The surface this binder covers is a mostly helical face, with one adjoining loop, on a CheY-like response regulator receiver domain from Nitrobacteraceae. The binder is a nanobody.

Target sequence: MDLQRVLGMMMISKSKAIFIVDDNPSMLKGMKRLLRVHGFNVTLFDSSAALLGHADFDDAFCVILDIDLNNESGIDLHRQLAGRGVKLPVIFITGNDSDANRSAAIDSRCIAYLTKPFSARSLIESVKKARRASF

Starting binder sequence: QVQLQESGGGLVQPGGSLRLSCAASGTDFDFWAMGWYRQAPGKERELVASIFFDGTTNYAESVEGRFTISRDNVKNTLYLQMNSLKPEDTAMYYCRDEYSESWGQGTQVTVSS

Folding the sequences together gives this model.
Amino acid sequence: MDLQRVLGMMMISKSKAIFIVDDNPSMLKGMKRLLRVHGFNVTLFDSSAALLGHADFDDAFCVILDIDLNNESGIDLHRQLAGRGVKLPVIFITGNDSDANRSAAIDSRCIAYLTKPFSARSLIESVKKARRASF
Amino acid sequence: QVQLQESGGGLVQPGGSLRLSCAASGTDFDFWAMGWYRQAPGKERELVASIFFDGTTNYAESVEGRFTISRDNVKNTLYLQMNSLKPEDTAMYYCRDEYSESWGQGTQVTVSS
Repeated sequence: MDLQRVLGMMMISKSKAIFIVDDNPSMLKGMKRLLRVHGFNVTLFDSSAALLGHADFDDAFCVILDIDLNNESGIDLHRQLAGRGVKLPVIFITGNDSDANRSAAIDSRCIAYLTKPFSARSLIESVKKARRASF
Repeated sequence: QVQLQESGGGLVQPGGSLRLSCAASGTDFDFWAMGWYRQAPGKERELVASIFFDGTTNYAESVEGRFTISRDNVKNTLYLQMNSLKPEDTAMYYCRDEYSESWGQGTQVTVSS
């Protein structure tokens, strides 16, 4: 891989966004605020339908999914993305750490499984790991 | 610069109550997470309670049901309501901004038998 390819990939990854899906406005606001302070572009979705209606997943280098979405699981949303051929690295967030949720997240080969409350450091490191995986 | 100032400590009888306050400046205290910690003489500092930016709370097992963490975003102030106090709760209490990792100076709580 030559230097021009590496620089091109870095510029593309630097301009791509983190997609966040959470039906809790406080979670969306707080995570966007943290990630923007750390230099990341962020696009927010307040439902699975809002994400699934998005036209261009090439705009993102990873997606953060709340497992606890109203009447739907973030695990199921991930499966729907995979069924569409979307290959985004995934970070799961949950306020409900159960054996079922943990096992399903591990089986999906997610970048991270974060239980509330989680540190700002753990989220930032997970996003950095996802960015590295998207190269 | 983040500055944290605790107040509300004092001497109280077993079974009594106190409310601790932590005034924050140089940060929005709901930015990420805030915590109350305590340190008894000869012991390590331990987490007592925390509050996440979405309102999620967490408590040490030894204080659950007796202590309540809360915040006032307008006053930029963190609170710890301490009920049913025990001699074992005697410690210096500190607030912490979990994002900046900044500590307050502490306020002493003494529960006398």

Numbering runs sequentially along each chain, so the nanobody positions do not follow an antibody numbering scheme.

On the target, one helix offers S26, M27, G30, R33, L34 and H38. Beside it lie the loop residues K116 to S119, and then A120 and R121 at the start of the next helix. The patch is greasy in the middle, with positive charge around it. In the starting design, binder residues W32, F52 and F53 supply aromatic bulk, Y99 hydrogen-bonds to H38, and D54 and E101 form salt bridges with K116 and R121.

Every structure and every outcome described here is a model's prediction; nothing has been measured at the bench.

## Candidate 1: positions 53 and 101

The edits are F to I at position 53 and E to Y at position 101. Were the binder to take them on, the predicted result would be a large loss of binding, so the starting design remains the incumbent. F53, in CDR2, lies against target residues S26, M27 and G30, while E101, in CDR3, pairs with R121. The model finds no reliable placement for the new side chains. Tyrosine carries no negative charge, so losing the salt bridge probably contributes, though the two edits cannot be separated.

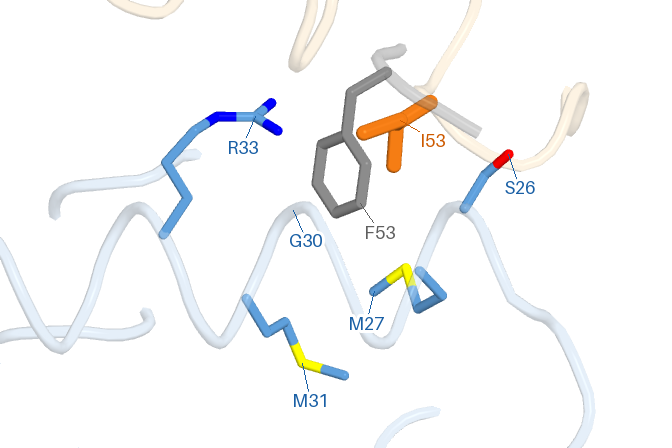
Close-up of F to I at binder position 53, with the old side chain in gray, the new one in orange and target residues S26, M27, G30, M31 and R33 in blue. Only one of the repeated predictions is pictured each time, with dashes for its possible hydrogen bonds; only those that persist from model to model count as bonds in the text.

## Candidate 2: positions 58 and 99

Here N becomes F at position 58 and Y becomes W at position 99. The predicted effect on binding is strongly unfavorable, and the incumbent stays. N58 touches P117 on the target. Y99 rests on L34 and A120 and hydrogen-bonds to H38. Neither replacement settles into a trustworthy pose. Tryptophan is bulkier than tyrosine and lacks its hydroxyl, which may cost the H38 contact, but N58F could be equally to blame.

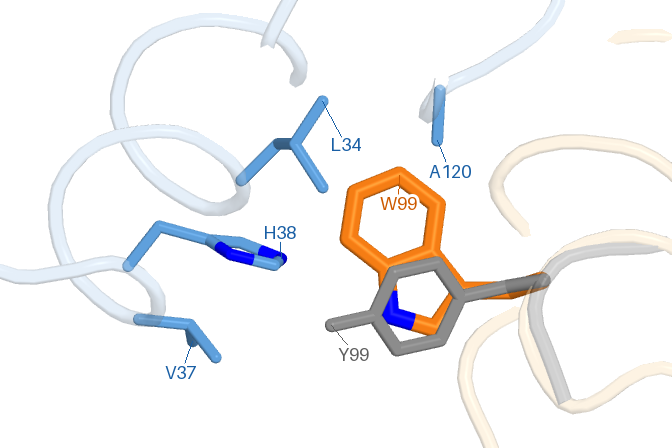
Close-up of Y to W at binder position 99, laid onto the earlier design's pose, with target residues L34, V37, H38 and A120.

## Candidate 3: positions 50 and 52

This variant carries S to T at position 50 and F to K at position 52. It looks, in the model's ranking, like a far worse binder than the incumbent, which is kept. S50 only grazes P117, whereas F52 covers M27, K116, P117 and F118. The edited interface has no dependable pose. A lysine at 52 swaps an aromatic ring for a positive charge near the target's own K116, a plausible source of trouble.

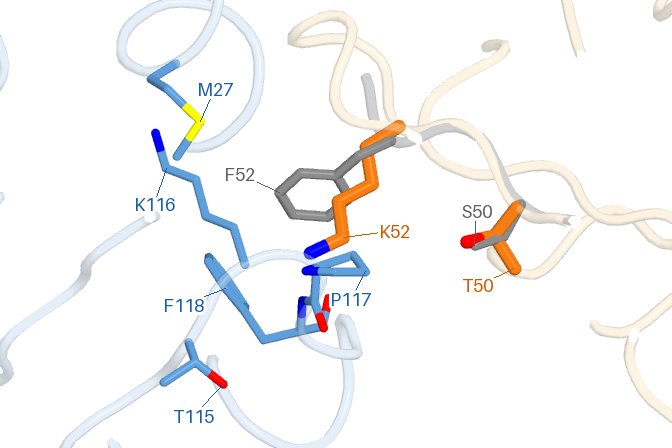
Close-up of F to K at position 52 and S to T at position 50, laid onto the earlier design's pose, with target residues M27, T115, K116, P117 and F118.

## Candidate 4: positions 33 and 50

The edits are A to D at position 33 and, again, S to T at position 50. Were the binder to take on both, the predicted result would be a large improvement in binding. Both are carried forward in a new incumbent.

A33 has no steady contact with the target. D33 sits against S119, and its side chain hydrogen-bonds to the backbone of A120. T50 makes no lasting contact. The whole pose shifts: W32 now reaches R33, V37 and H38 but gives up its hydrogen bond to the F118 backbone, and F31 leaves R33 and L34. A short, polar acid probably suits the new spot at 33, though S50T was never tested alone.

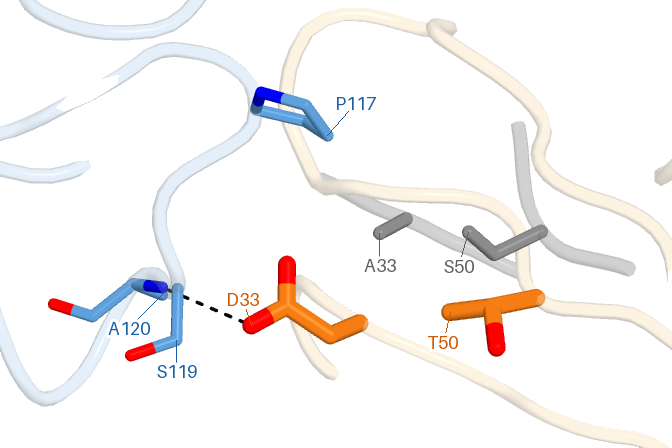
Close-up of A to D at position 33 and S to T at position 50, with target residues P117, S119 and A120.

## Candidate 5: positions 53 and 58

F becomes Y at position 53 and N becomes S at position 58. The predicted effect is strongly unfavorable, and the incumbent is unchanged. In the shifted pose F53 is central, touching M27, G30, M31, L34, F118, S119 and A120, while N58 merely brushes P117. With the edits, no convincing pose emerges. Tyrosine adds a polar hydroxyl to a ring in largely nonpolar surroundings, which may be the problem.

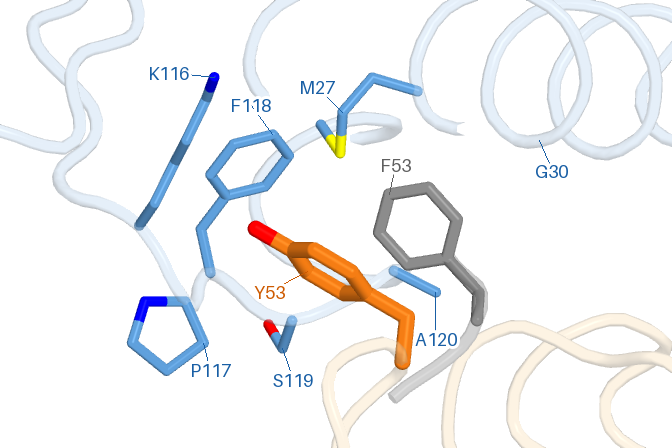
Close-up of F to Y at position 53, with target residues M27, G30, K116, P117, F118, S119 and A120.

## Candidate 6: positions 32 and 33

This variant has W to F at position 32 and D to Y at position 33. It looks like a far worse binder than the incumbent by prediction, and it is dropped. W32 spans R33, L34, V37, H38 and A120 on the target; D33 holds S119 and the A120 backbone. The model cannot place the replacements with confidence. Phenylalanine is smaller than tryptophan and tyrosine lacks aspartate's charge, so either edit could hurt.

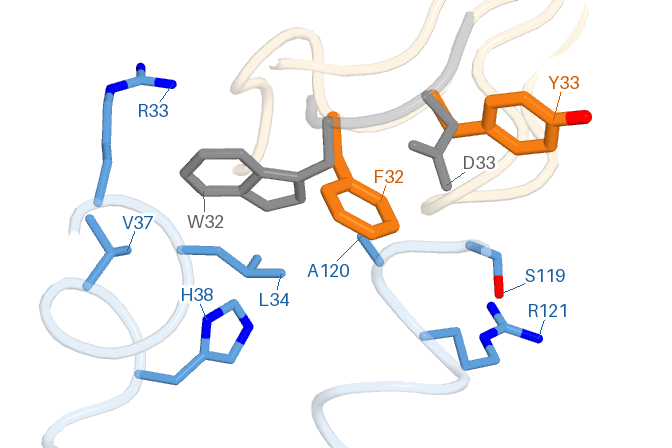
Close-up of W to F at position 32 and D to Y at position 33, laid onto the earlier design's pose, with target residues R33, L34, V37, H38, S119, A120 and R121.

## Candidate 7: positions 33 and 56

The edits are D to P at position 33 and T to K at position 56. Were the binder to adopt them, the model expects a large loss of binding; the incumbent holds. T56 has only a marginal contact with P117, so D33 is the larger stake. Proline's side chain cannot form the hydrogen bond that D33 makes to the A120 backbone, a likely handicap. The altered interface is left without a firm pose.

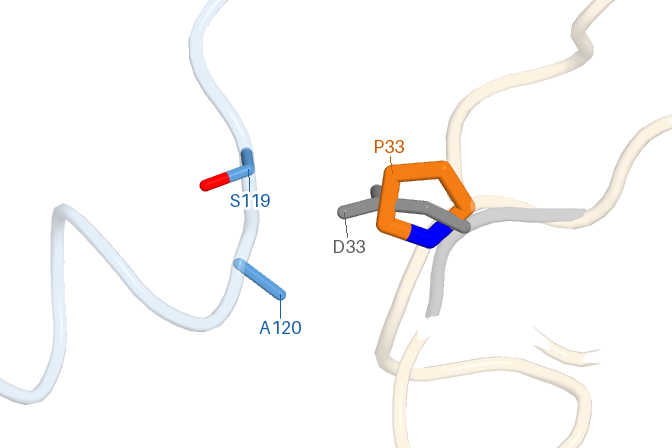
Close-up of D to P at position 33, laid onto the earlier design's pose, with target residues S119 and A120.

## Candidate 8: positions 52 and 54

F gives way to G at position 52, and D to Y at position 54. The predicted effect on binding is strongly unfavorable, so neither edit is kept. In the incumbent, F52 covers P117 and F118, and D54 touches M27. No pose of the variant earns confidence. Glycine has no side chain with which to cover the loop, which probably matters, but the bulky tyrosine at 54 is not excluded as a cause.

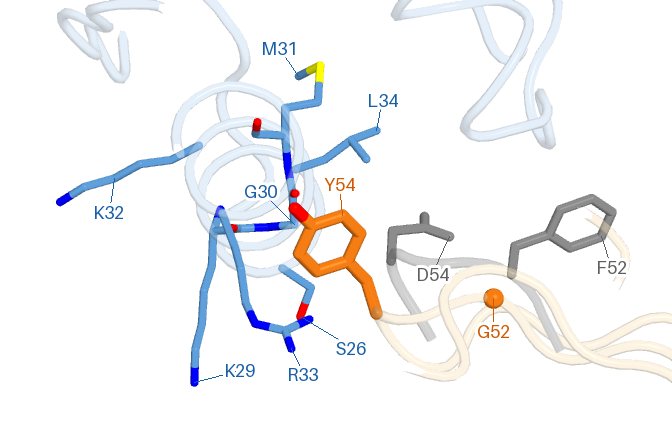
Close-up of D to Y at position 54 and F to G at position 52, laid onto the earlier design's pose, with target residues S26, K29, G30, M31, K32, R33 and L34.

## Candidate 9: positions 33 and 52

Both D33 and F52 become Q. This variant looks, by prediction, like a far worse binder than the incumbent, which stays in place. Here the contacts can be followed. Q33 just skims F118 and S119, without the bond to A120. Q52 keeps P117 and hydrogen-bonds to the F118 backbone. The pose moves, and W32 trades R33, V37 and H38 for M27, G30 and M31. The polar bond at 52 apparently does not compensate for what is lost.

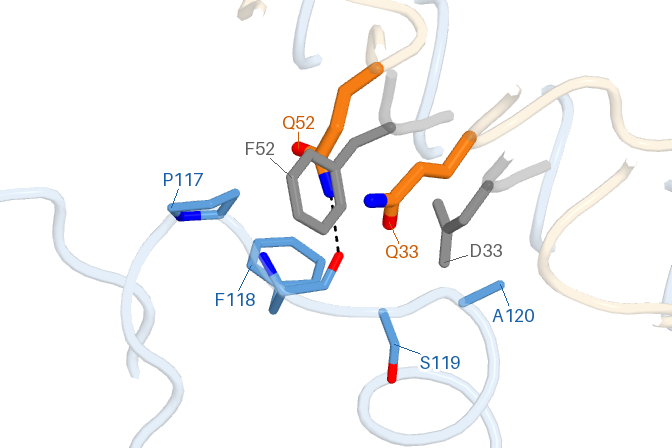
Close-up of F to Q at position 52 and D to Q at position 33, with target residues P117, F118, S119 and A120.

## Candidate 10: positions 32 and 53

W becomes Q at position 32 and F becomes Y at position 53. Were the binder to take on this pair, the predicted result would be a large loss of binding, and the incumbent survives. Both positions lie over the greasy center, sharing L34 and A120. The new side chains have no reliable placement. Glutamine is polar and lacks an aromatic ring, a poor match for W32's broad contact, although F53Y may contribute too.

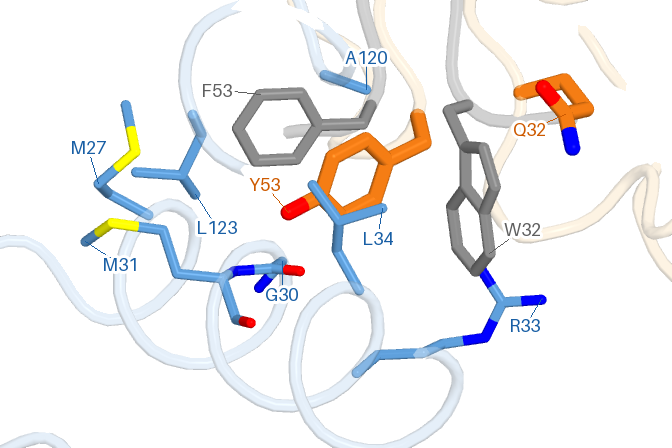
Close-up of F to Y at position 53 and W to Q at position 32, laid onto the earlier design's pose, with target residues M27, G30, M31, R33, L34, A120 and L123.

## Candidate 11: positions 53 and 99

The edits are F to H at position 53 and Y to L at position 99. Their predicted effect is strongly unfavorable, and the incumbent is retained. Y99 now hydrogen-bonds to H38, lies on A120 and R121, and also bonds to R121 through its own backbone. The variant yields no pose worth trusting. Leucine's side chain cannot hydrogen-bond to H38, and histidine is more polar than phenylalanine; the pair leaves their shares unresolved.

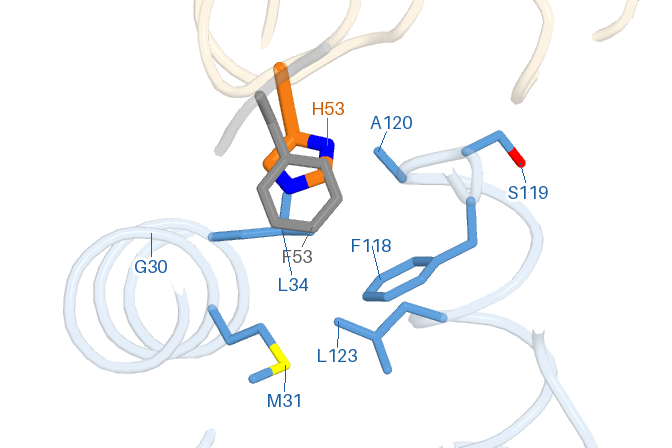
Close-up of F to H at position 53, with target residues G30, M31, L34, F118, S119, A120 and L123.

## Candidate 12: positions 52 and 58

This variant combines F to I at position 52 with N to K at position 58. It looks like a far worse binder than the incumbent in the prediction, and is set aside. F52 covers P117 and F118; N58 has a slight contact with P117. The model offers no secure pose. Isoleucine is still hydrophobic but not aromatic, so grease alone may not be enough at 52, with the added charge at 58 as a possible confounder.

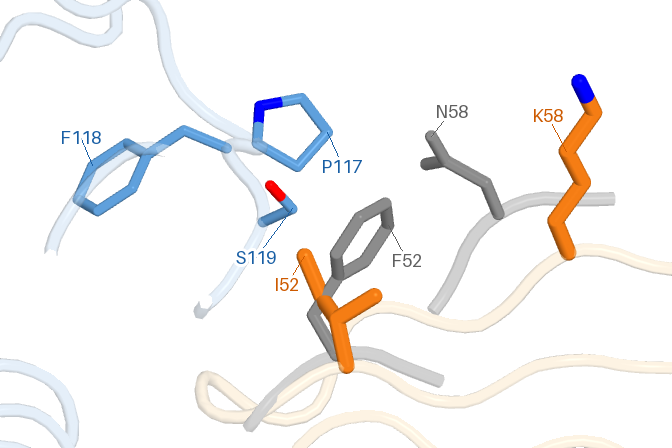
Close-up of F to I at position 52 and N to K at position 58, with target residues P117, F118 and S119.

## Candidate 13: positions 53 and 99

F becomes I at position 53, and Y becomes R at position 99. Were the binder to carry both, the predicted result would be a large loss of binding; the incumbent remains. F53I is now being tried in the shifted pose, where F53 touches far more of the target than it did at the start. Again, placement is uncertain. Arginine at 99 would bring positive charge close to the target's R121, a probable source of repulsion.

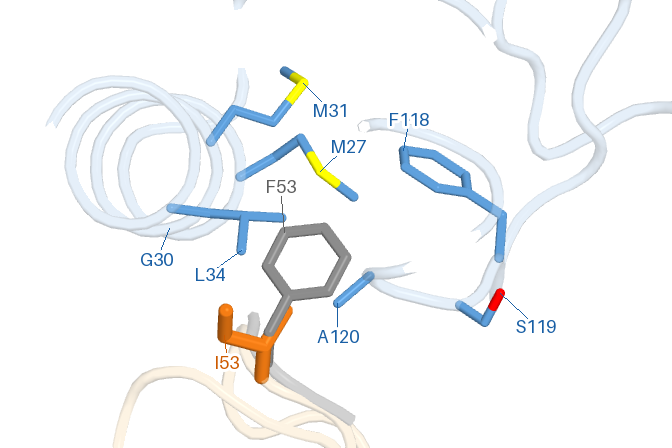
Close-up of F to I at position 53, laid onto the earlier design's pose, with target residues M27, G30, M31, L34, F118, S119 and A120.

## Candidate 14: positions 52 and 99

The edits are F to M at position 52 and Y to Q at position 99. The predicted effect is strongly unfavorable, and the incumbent keeps its place. F52's contacts with P117 and F118 and Y99's with H38, A120 and R121 are all at stake, and the model reaches no clear pose. Both edits remove an aromatic ring, the simplest shared explanation, though not a proven one.

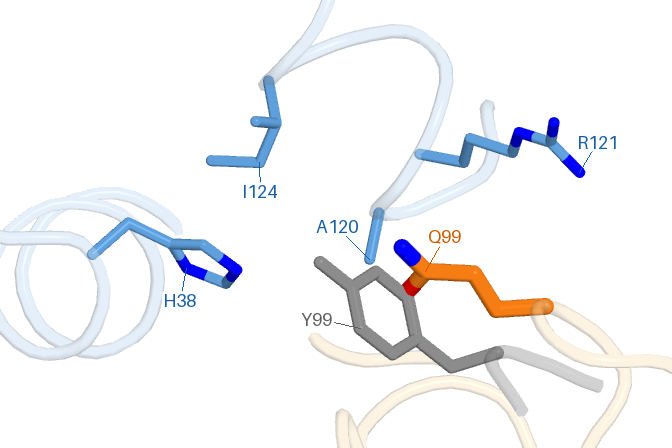
Close-up of Y to Q at position 99, with target residues H38, A120, R121 and I124.

## Candidate 15: positions 53 and 99

Here F becomes N at position 53 and Y becomes E at position 99. The variant looks like a far worse binder than the incumbent, as predicted, and goes no further. Its interface cannot be placed with confidence. Glutamate could in principle attract R121, yet that does not rescue the pair. Asparagine is small and polar where F53 fills a mostly nonpolar site, which likely hurts.

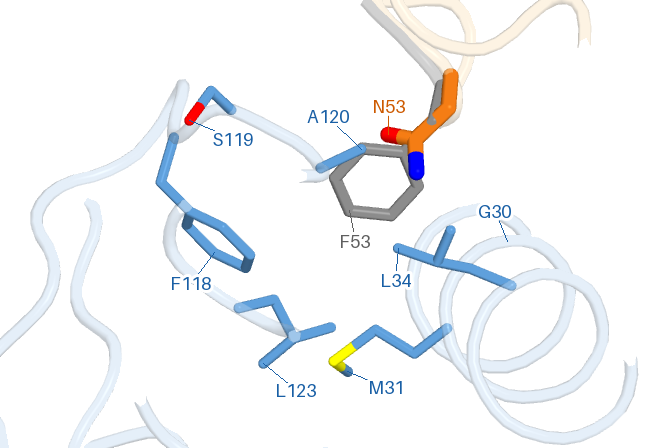
Close-up of F to N at position 53, laid onto the earlier design's pose, with target residues G30, M31, L34, F118, S119, A120 and L123.

## Candidate 16: positions 28 and 33

D becomes T at position 28 and D becomes Y at position 33. Were the binder to take on these edits, the predicted result would be a large loss of binding, leaving the incumbent as it was. D28 has no steady contact with the target, while D33 holds S119 and the A120 backbone. No dependable pose appears. Replacing the small acid at 33 with a large, uncharged ring is the likelier cause, but D28T is not cleared.

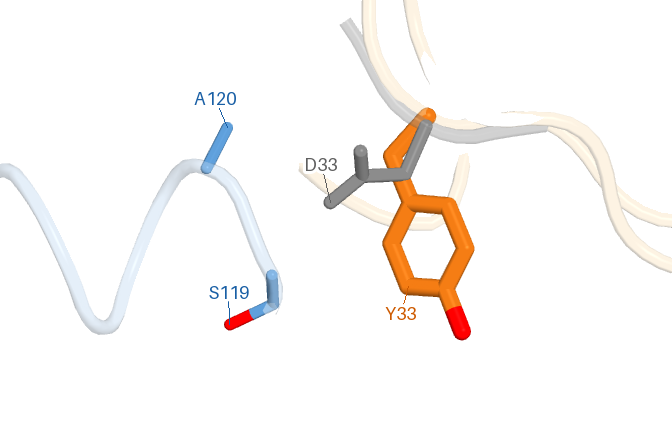
Close-up of D to Y at position 33, laid onto the earlier design's pose, with target residues S119 and A120.

## Candidate 17: positions 28 and 33

The same positions now take L at 28 and R at 33. The predicted effect on binding is strongly unfavorable, and the incumbent stands. L28, like D28, makes no steady contact. R33 leaves S119 and A120 for P117, hydrogen-bonding to its backbone. The pose shifts: W32 loses R33, V37 and H38 on the target but gains F118, including a bond to its backbone, and F29 reaches V37. Long, basic arginine evidently does not reproduce aspartate's contacts.

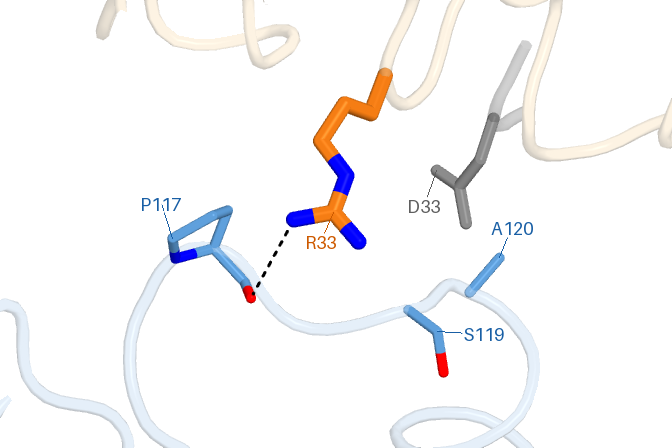
Close-up of D to R at position 33, with target residues P117, S119 and A120.

## Candidate 18: positions 54 and 101

The edits are D to T at position 54 and E to D at position 101. This variant looks, by prediction, like a better binder than the incumbent, a plain gain rather than a large one. Both edits are carried forward. T54 still touches M27, and D101 keeps the salt bridge with R121, since the acid is shortened but not lost. Elsewhere, F53 gains L123 and the backbone of E98 hydrogen-bonds to R121. The contacts do not show which edit earns the gain.

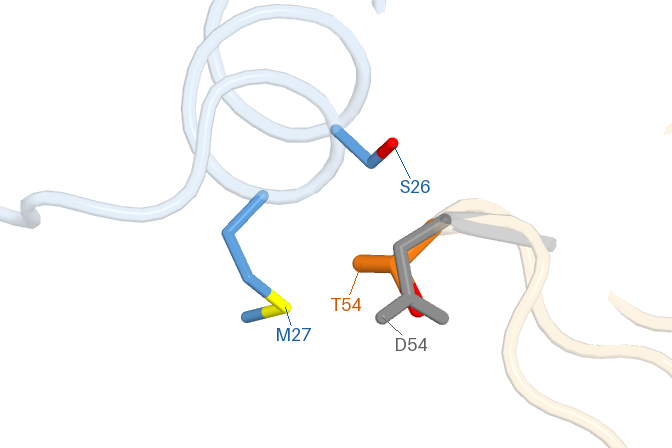
Close-up of D to T at position 54, with target residues S26 and M27.

## The best design and what the target wants

The overall best is this design, with A33D, S50T, D54T and E101D relative to the start. It is predicted to rank far better than the starting binder, with a confidently modelled interface.

Final binder sequence: QVQLQESGGGLVQPGGSLRLSCAASGTDFDFWDMGWYRQAPGKERELVATIFFTGTTNYAESVEGRFTISRDNVKNTLYLQMNSLKPEDTAMYYCRDEYSDSWGQGTQVTVSS

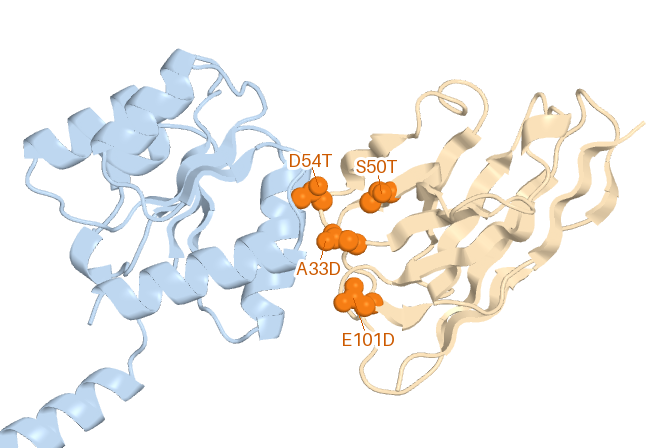
The whole final complex, with the target in pale blue, the binder in pale orange and the side chains that differ from the start shown as orange spheres.

The predictions favor large aromatics over the target's greasy center: W at 32, reaching R33, L34, V37, H38 and A120, and F at 53, extending from G30 to L123. At 53, I, Y, H and N all appear only in losing pairs; at 32, so do F and Q. F at 52 is also favored, over the P117 to S119 loop, since K, G, Q, I and M there all come with large predicted losses.

Position 33 favors a short acid that can hydrogen-bond to the A120 backbone; Y, P, Q and R fare badly in its place. Position 99 favors tyrosine, which combines an aromatic ring with a hydrogen bond to H38; W, L, R, Q and E do not succeed. Near R121, position 101 favors an acid, and either E or D keeps the salt bridge. D30 adds another, to the target's R33, in the final model.

Position 54 tolerates a small T against M27. Positions 28, 56 and 58 make little or no contact in the improved pose, and their edits were never isolated, so they teach little.

What the predictions advise against is trimming or polarizing the aromatic core, replacing D33, or removing the acid at 101. Because every candidate carries two edits, these remain patterns across pairs, not verdicts on single changes.